Target: MarR family transcriptional regulator, from Planctomycetota (possibly one domain of the full protein): MSRRFFELVLAVRRKCQGNEERIQRELGLSPAEFNALIVLGEGAEITGCQFAERMALSLSRAGRVLGKLVADGYVRARPSDKDRRTTLASLTPKGRRARQRIFEHMEACEARICGGLDAERLAQVRNALELLETAL

Starting binder, a 93-residue minibinder: MPPSPAERRLLRRLRRILRRYRRLLERVARRGGRAALREFLALWYDFYDDSEEVLNAVEDPAVFELAMDAYEEADDYIVYLYRRYFRRARRRR

A model of the two together, with the target as the first chain:
């Protein structure tokens, strides 16, 4: 008998969270550093407000996280020329290297999963996940 | 494979940048205080810009990894300086 839809969603979530925690431990990253390295991207500077939105944190809490990332050498920050009260943030070379390692670990995990599935089943899983993301 | 002459020049330039900023940041950190902190953070930002310029010019992946190792060692020292001279002790309750 198949599990209820929401039970499957929660089970997948728990496995993803466990995998993220493992990667964090292997790379010596706090949960905040891990999430920030994913959301900051490798591109242009973003505002502290945009960072807060991407992290799903209050402005106050995001500011503390950003300050720690700067102190640890993962992020560079400066005041905006247009508005000195606005902080502009981006990854340092150390931050980009750490972000790359996160994605390498994720890709290795994905390869392990995909190696156990044929192309048709993998496509079905991808399509199902895309439908779920849209519905949520 | 040994680095090309151009890549050796880039590595030497990077090492000079790393040593220069190490000395500057250490001197500023030892002064302490709010003004020194502001100067320290500005110099740390410049360190990122100058280092990144050289790192982005390296094309050989093996040479890039050597350059990144040296860069990160220098940045780890700057993190240490920041923590030693500008992090406050845990607050009293």
């Amino acid at each position: 008998m198949s599990r209820r839809f929401f039970e499957l969603v929660l089970a997948v979530r728990r496995k993803c969270q466990g995998n993220e925690e493992r990667i964090q431990r292997e790379l010596g990253l706090s949960p905040a550093e891990f999430n920030a390295l994913i959301v900051l991207g490798e591109g242009a500077e973003i505002t502290g407000c945009q960072f807060a939105e991407r992290m799903a944190l209050s402005l106050s809490r995001a500011g503390r996280v950003l300050g720690k990332l700067v102190a640890d050498g993962y992020v560079r920050a400066r005041p905006s020329d247009k508005d000195r009260r606005t902080t502009l943030a981006s990854l340092t070379p150390k931050g980009r290297r750490a972000r790359q390692r996160i994605f390498e670990h994720m890709e290795a995990c994905e390869a392990r999963i995909c190696g156990g599935l044929d192309a048709e089943r993998l496509a079905q899983v991808r399509n199902a996940l895309e439908l779920l993301e849209t519905a949520l | 494979m040994p680095p090309s002459p151009a890549e050796r020049r880039l590595l030497r330039r990077l090492r000079r940048i790393l040593r220069r900023y190490r000395r500057l940041l250490e001197r500023v950190a030892r002064r302490g205080g709010r003004a020194a902190l502001r100067e320290f953070l500005a110099l740390w930002y410049d360190f990122y810009d100058d280092s990144e310029e050289v790192l982005n010019a390296v094309e050989d992946p093996a040479v890039f990894e050597l350059a990144m190792d040296a860069y990160e060692e220098a940045d780890d020292y700057i993190v240490y300086l920041y923590r030693r001279y500008f992090r406050r002790a845990r607050r009293r309750r």

Every structure and every verdict below is a prediction model's reading of the interface; nothing here was measured in a lab.

## Trial 1: Tyr48→Gln/Asp75→Ile

The double mutation Tyr48→Gln/Asp75→Ile is predicted to be strongly harmful, so the starting design remains the template. In the template, Tyr48 on the binder's second helix lies against the target's Arg76 and Thr92, while Asp75 on the third helix forms a salt bridge with the target's Lys94. With both changed, the model finds no placement it trusts, so no new contacts can be read. Isoleucine cannot pair with a lysine's charge, which may contribute, but the two mutations are not separated here.

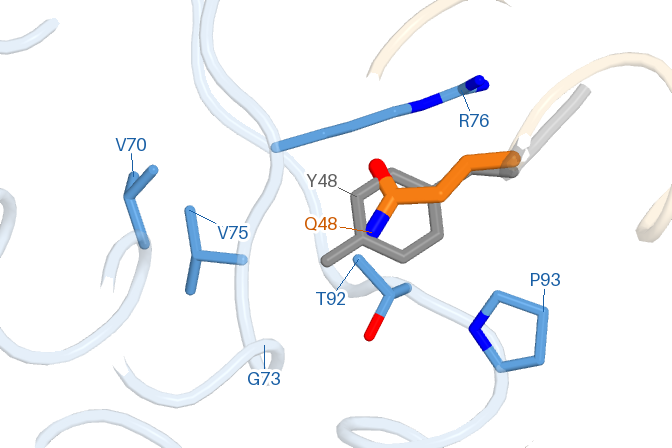
Close-up of Tyr48→Gln, with the old side chain in gray, the new one in orange and the target's Val70, Gly73, Val75, Arg76, Thr92 and Pro93 in blue. The close-ups each come from a single predicted structure, whose polar contacts are dashed; the text counts only contacts that most of the models share.

## Trial 2: Arg93→Gln

Arg93→Gln scores far below the template, which stays unchanged. Arg93 sits in a loop at the very end of the binder and has no steady contact with the target. The mutation removes a positive charge, yet no lost contact accounts for so large a drop, and the variant's own placement is too uncertain to consult. The result is best left unexplained.

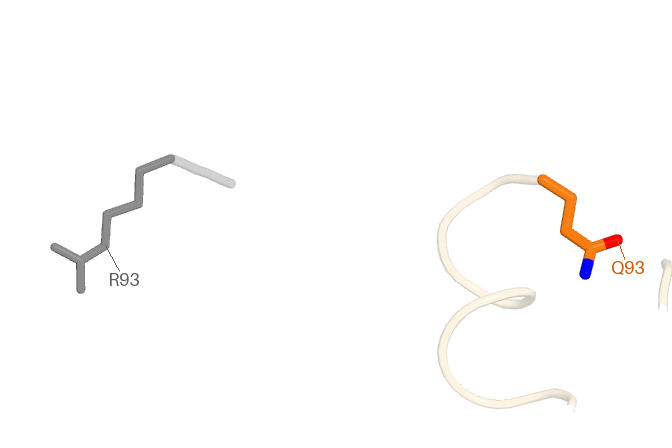
Close-up of Arg93→Gln, the variant laid onto the earlier design's pose, with no target residue close enough to be drawn.

## Trial 3: Glu72→Asp

Glu72→Asp is strongly disfavored by the calculation, and the template is kept. Glu72, on the binder's third helix, both touches the target's Arg97 and forms a salt bridge with it. Aspartate carries the same charge on a shorter side chain, so the likely problem is reach rather than charge. That is an inference, since the variant's interface is not predicted with confidence.

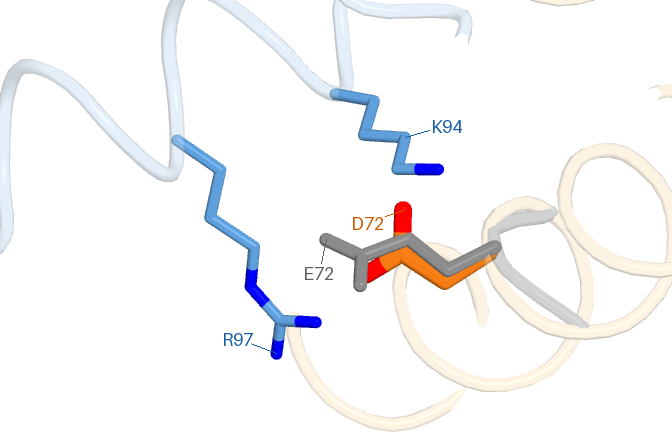
Close-up of Glu72→Asp, the variant laid onto the earlier design's pose, with the target's Lys94 and Arg97.

## Trial 4: Arg83→Asn

Replacing Arg83 with asparagine is predicted to be very harmful; the template does not change. Arg83, on the third helix, makes a salt bridge with the target's Asp72, although it also sits near the target's Lys68, a like charge. Asparagine is neutral, so it relieves that repulsion but gives up the salt bridge as well. The loss of the salt bridge probably matters more, though the model offers no reliable pose in which to check.

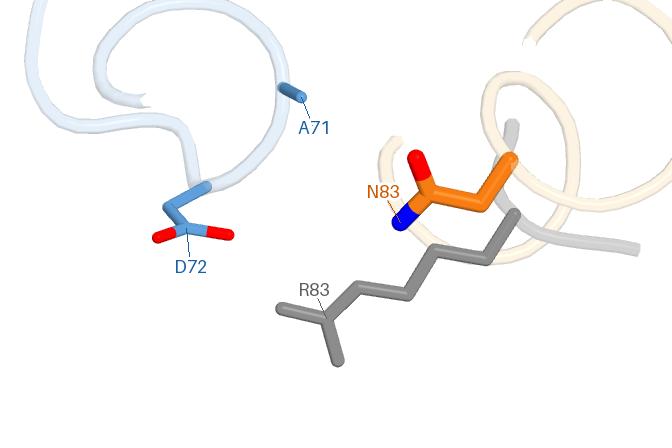
Close-up of Arg83→Asn, with the target's Ala71 and Asp72.

## Trial 5: Trp44→Phe/Asp69→Ser

The pair Trp44→Phe/Asp69→Ser falls far below the template and is not carried forward. Trp44, on the second helix, rests on the target's Ala71; Asp69, on the third, forms a salt bridge with the target's Arg97. Phenylalanine is still aromatic but smaller, and serine has no charge to offer an arginine. Either change could weaken the interface, and this trial cannot say which one did, because the variant has no dependable pose.

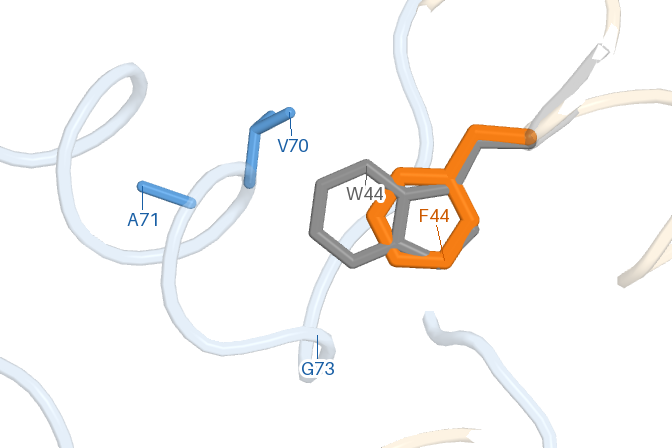
Close-up of Trp44→Phe, the variant laid onto the earlier design's pose, with the target's Val70, Ala71 and Gly73.

## Trial 6: Glu65→Lys/Val79→Ser

Glu65→Lys/Val79→Ser is judged far worse than the template, which carries on as before. Both residues are on the third helix: Glu65 forms a salt bridge with the target's Arg97, and Val79 lies against the target's Asp72. Lysine would set a positive charge where a negative one had been facing an arginine, a plausible source of trouble. Serine also trims the side chain at 79, however, so the blame cannot be assigned, and the new contacts are not predicted reliably.

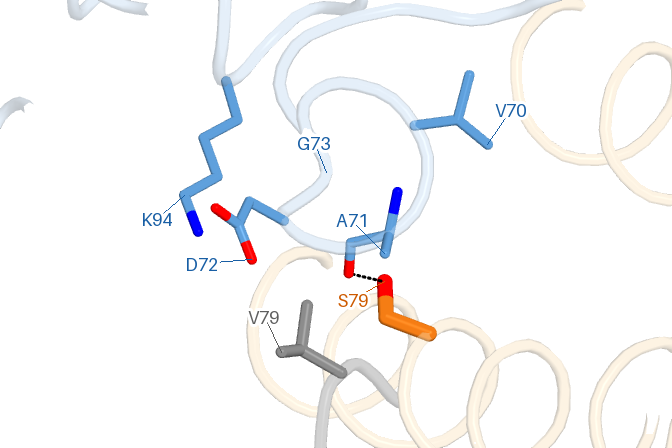
Close-up of Val79→Ser, with the target's Val70, Ala71, Asp72, Gly73 and Lys94.

## Trial 7: Tyr71→Leu

The calculation strongly disfavors Tyr71→Leu, leaving the template in place. Tyr71, on the third helix, contacts the target's Pro93 and Lys94. Leucine is hydrophobic but has neither the aromatic ring nor the hydroxyl group. Since this is the only mutation, the tyrosine itself appears to matter, perhaps because its ring suits a proline beside a lysine. The variant's pose is too uncertain to show what replaces those contacts.

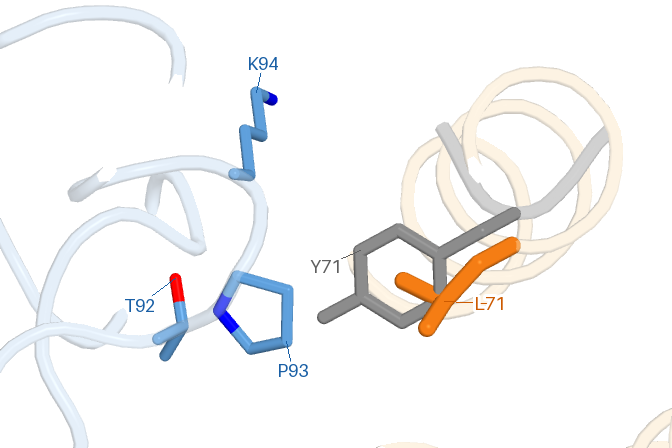
Close-up of Tyr71→Leu, with the target's Thr92, Pro93 and Lys94.

## Trial 8: Tyr45→Asn

Tyr45→Asn is predicted to be helpful and becomes the new template. On the second helix, Tyr45 hydrogen-bonds to the target's Glu45 and lies against the target's Arg76, Ala77 and Arg78. Asn45 exchanges these for hydrogen bonds to Arg76, from both its side chain and its backbone, and one from its side chain to the backbone of Ala77. Elsewhere, the binder's Tyr71 loses its contact with the target's Lys94. A small polar side chain may simply suit this strand better than a bulky ring.

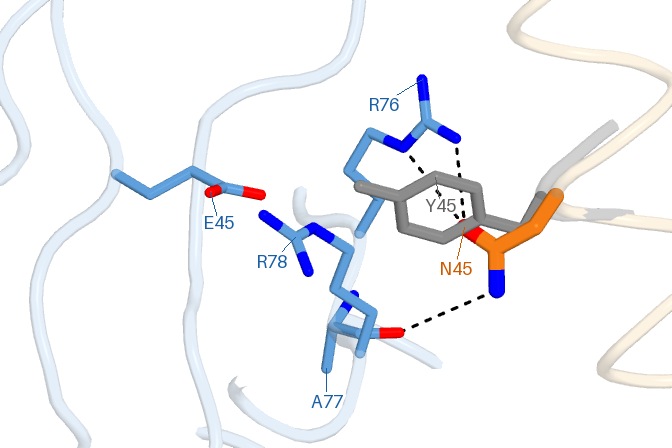
Close-up of Tyr45→Asn, with the target's Glu45, Arg76, Ala77 and Arg78.

## Trial 9: Asp69→Glu/Val79→Thr

Against the template with Asn45, Asp69→Glu/Val79→Thr scores far lower and is dropped. Asp69 pairs with the target's Arg97, and Val79 sits against the target's Asp72. Glutamate keeps the negative charge but is longer; threonine is close to valine in size but adds a hydroxyl group. Both changes look mild on paper, so the size of the loss is notable. With no trustworthy pose and two mutations made together, its cause stays open.

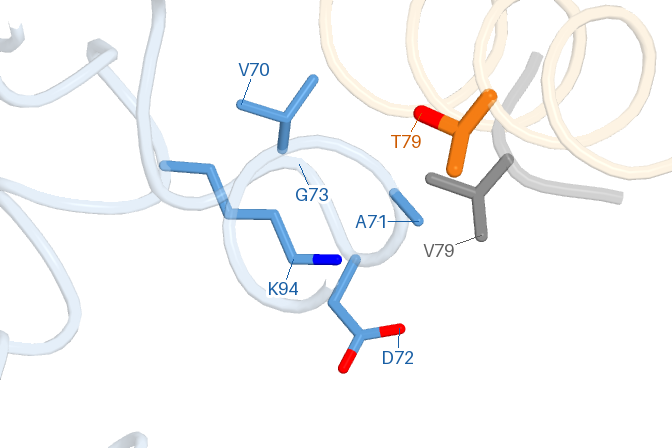
Close-up of Val79→Thr, with the target's Val70, Ala71, Asp72, Gly73 and Lys94.

## Trial 10: Leu66→Arg/Asp75→Ala

Leu66→Arg/Asp75→Ala is favored by the calculation and is carried forward as the template. Leu66, on the third helix, has no steady contact with the target, and neither does Arg66. Asp75 gives up its salt bridge with the target's Lys94, and Ala75 puts nothing in its place. The contacts therefore do not explain the gain. They do suggest that the Asp75 salt bridge is dispensable, perhaps because the neighboring Asp76 still pairs with the same lysine.

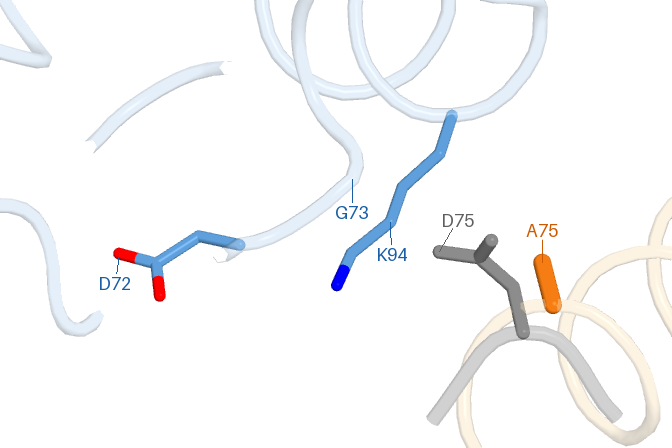
Close-up of Asp75→Ala, with the target's Asp72, Gly73 and Lys94.

## Trial 11: Glu52→Asp/Glu65→Asp

Both mutations here shorten an acid, and together they are predicted to be harmful, so the template stands. Glu52, on the second helix, forms salt bridges with the target's Arg76 and Arg96 and touches Pro93. Asp52 keeps Pro93 and Arg96 but loses Arg76, which fits its shorter reach. Asp65 retains the salt bridge with the target's Arg97, while the binder's Glu72 keeps its own salt bridge to Arg97 but loses the closer contact. The losses are modest, and the two mutations cannot be told apart.

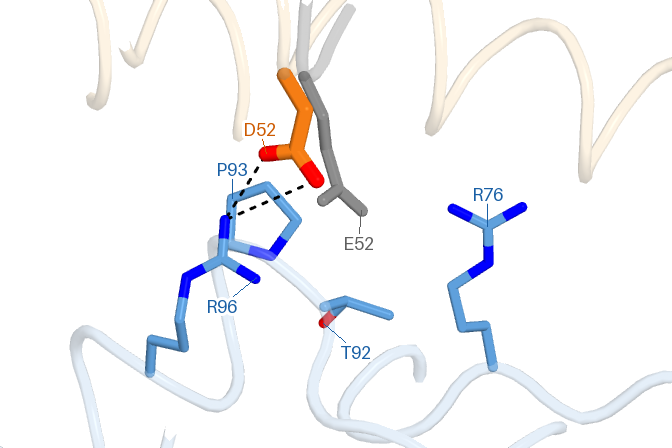
Close-up of Glu52→Asp, with the target's Arg76, Thr92, Pro93 and Arg96.

## Trial 12: Leu55→Ala/Asp76→Glu

Leu55→Ala/Asp76→Glu looks harmless, scoring level with the template, and is not adopted. Leu55, on the second helix, touches the target's Pro93; Ala55 still does, and its backbone gains a hydrogen bond to the target's Arg97. Asp76, on the third helix, forms a salt bridge with the target's Lys94, which Glu76 does not keep. The binder also settles in a different pose, so comparing single contacts says little about either mutation.

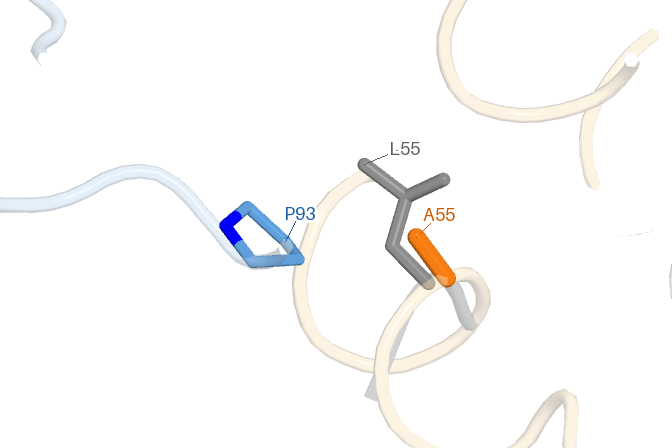
Close-up of Leu55→Ala, the old binder laid onto the new pose, with the target's Pro93.

## Trial 13: Trp44→Tyr

Trp44→Tyr ranks far below the template and is discarded. Trp44 rests on the target's Ala71, whereas Tyr44 makes no steady contact. The damage spreads along the third helix: Val79 loses the target's Asp72 and Tyr82 loses Ala71, although Arg83 gains a hydrogen bond to the backbone of Ala71. Tyrosine is smaller and more polar than tryptophan, so it may fill this spot poorly. Here position 44 is tested alone, and tryptophan is clearly preferred.

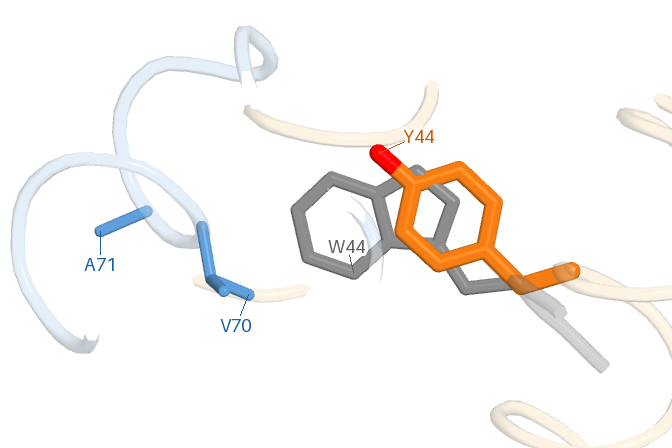
Close-up of Trp44→Tyr, with the target's Val70 and Ala71.

## Trial 14: Glu52→Gln

A change of one charge, Glu52→Gln, is predicted to be severely harmful, and the template is retained. Glu52 forms salt bridges with the target's Arg76 and Arg96 and touches Pro93. Gln52 keeps only a hydrogen bond to Arg96. Glutamine is nearly the same size as glutamate, so the missing negative charge is the likeliest reason.

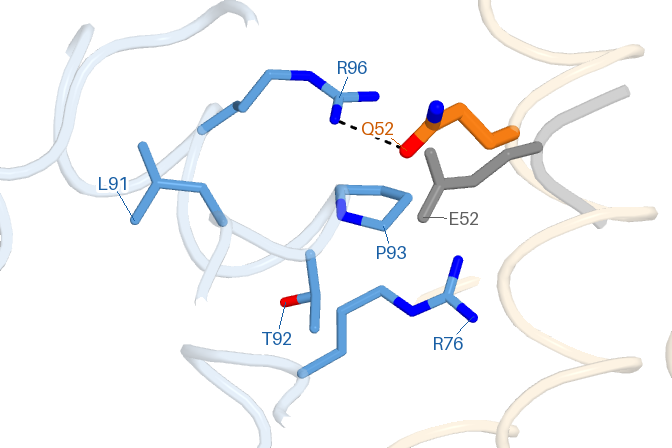
Close-up of Glu52→Gln, with the target's Arg76, Leu91, Thr92, Pro93 and Arg96.

## Trial 15: Tyr48→Asn

Tyr48→Asn scores above the template and replaces it. Tyr48 lies against the target's Arg76 and Thr92; Asn48 keeps Thr92, leaves Arg76 and meets Pro93. The binder's Tyr71 regains contact with the target's Lys94 and adds a hydrogen bond to its backbone. In exchange, Asn45 loses its hydrogen bonds to Arg76. Asparagine's smaller size may let neighboring residues settle better, with Tyr71 the apparent beneficiary.

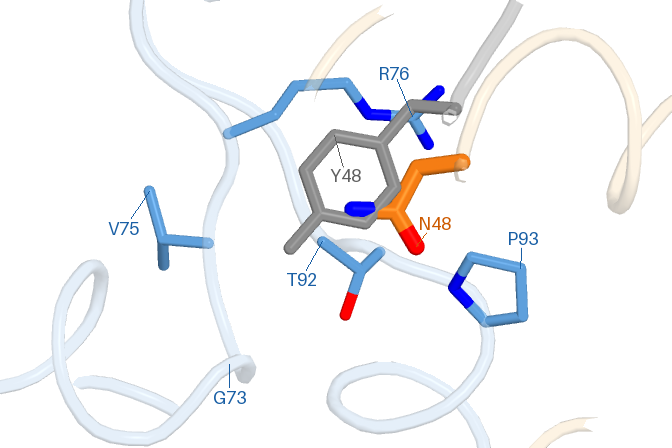
Close-up of Tyr48→Asn, with the target's Gly73, Val75, Arg76, Thr92 and Pro93.

## Trial 16: Tyr82→Asn

Tyr82→Asn makes almost no difference to the prediction, and the template is left as it was. Tyr82, on the third helix, rests on the target's Ala71, while the smaller Asn82 only grazes it. The binder's Trp44 shifts its contacts from Ala71 to Arg76 and Thr92 and hydrogen-bonds to the backbone of the target's Val75. These new contacts may offset the loss.

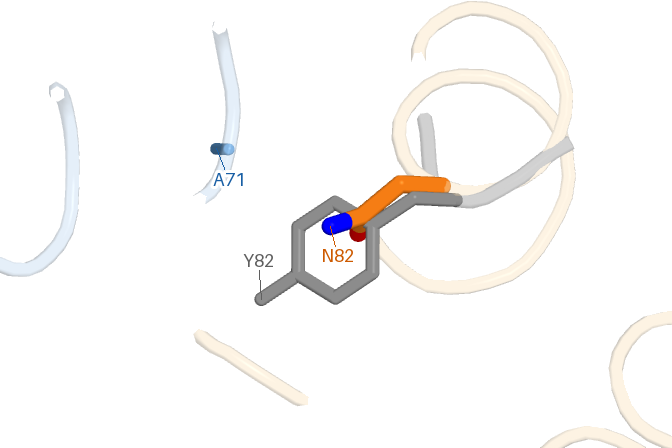
Close-up of Tyr82→Asn, with the target's Ala71.

## The best design

The best design combines Tyr45→Asn, Tyr48→Asn, Leu66→Arg and Asp75→Ala. It is predicted to be far better than the starting design, with a confidently modelled interface.

Best design: MPPSPAERRLLRRLRRILRRYRRLLERVARRGGRAALREFLALWNDFNDDSEEVLNAVEDPAVFERAMDAYEEAADYIVYLYRRYFRRARRRR

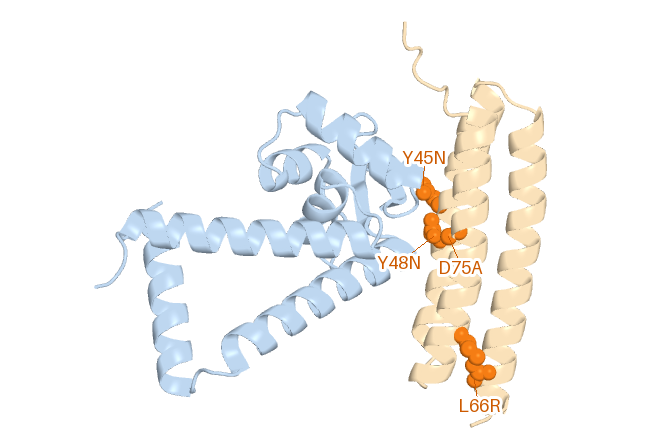
The whole final complex, with the target in pale blue, the binder in pale orange and the side chains that differ from the start as orange spheres.

## What this target wants from a binder

The target's site is rich in positive charge, and the predictions favor a binder that answers with well-placed acids. Glu52, facing the target's Arg76 and Arg96, should stay glutamate: losing the charge is strongly disfavored, and shortening the side chain does worse too, though that was tried only alongside a change at 65. Glu72, facing Arg97, does not tolerate aspartate. Glu65 and Asp69 also pair with Arg97 and are sensible to keep, but they were only ever changed together with other residues. Not every acid is needed: Asp75 can become alanine when Leu66 becomes arginine.

The target's Asp72 reverses the pattern and calls for a positive partner, Arg83, which asparagine does not replace.

Two aromatics carry much of the rest. Trp44 belongs against Ala71, where tyrosine fails, and Tyr71 belongs against Pro93 and Lys94, where leucine fails. Aromatic bulk is not welcome everywhere, though: at 45 and 48, near the target's strand and the loop beside Pro93, the predictions prefer asparagine to tyrosine. Position 82 accepts asparagine with little change, and 55 may accept alanine, though that test came with a second mutation and a shifted pose.

The predictions advise against neutralizing Glu52 or Arg83, shortening Glu72, or swapping Trp44 or Tyr71 for a smaller or plainer side chain. Val79 deserves caution, since both pairs that changed it fared badly. So does Arg93, whose importance the contacts do not explain.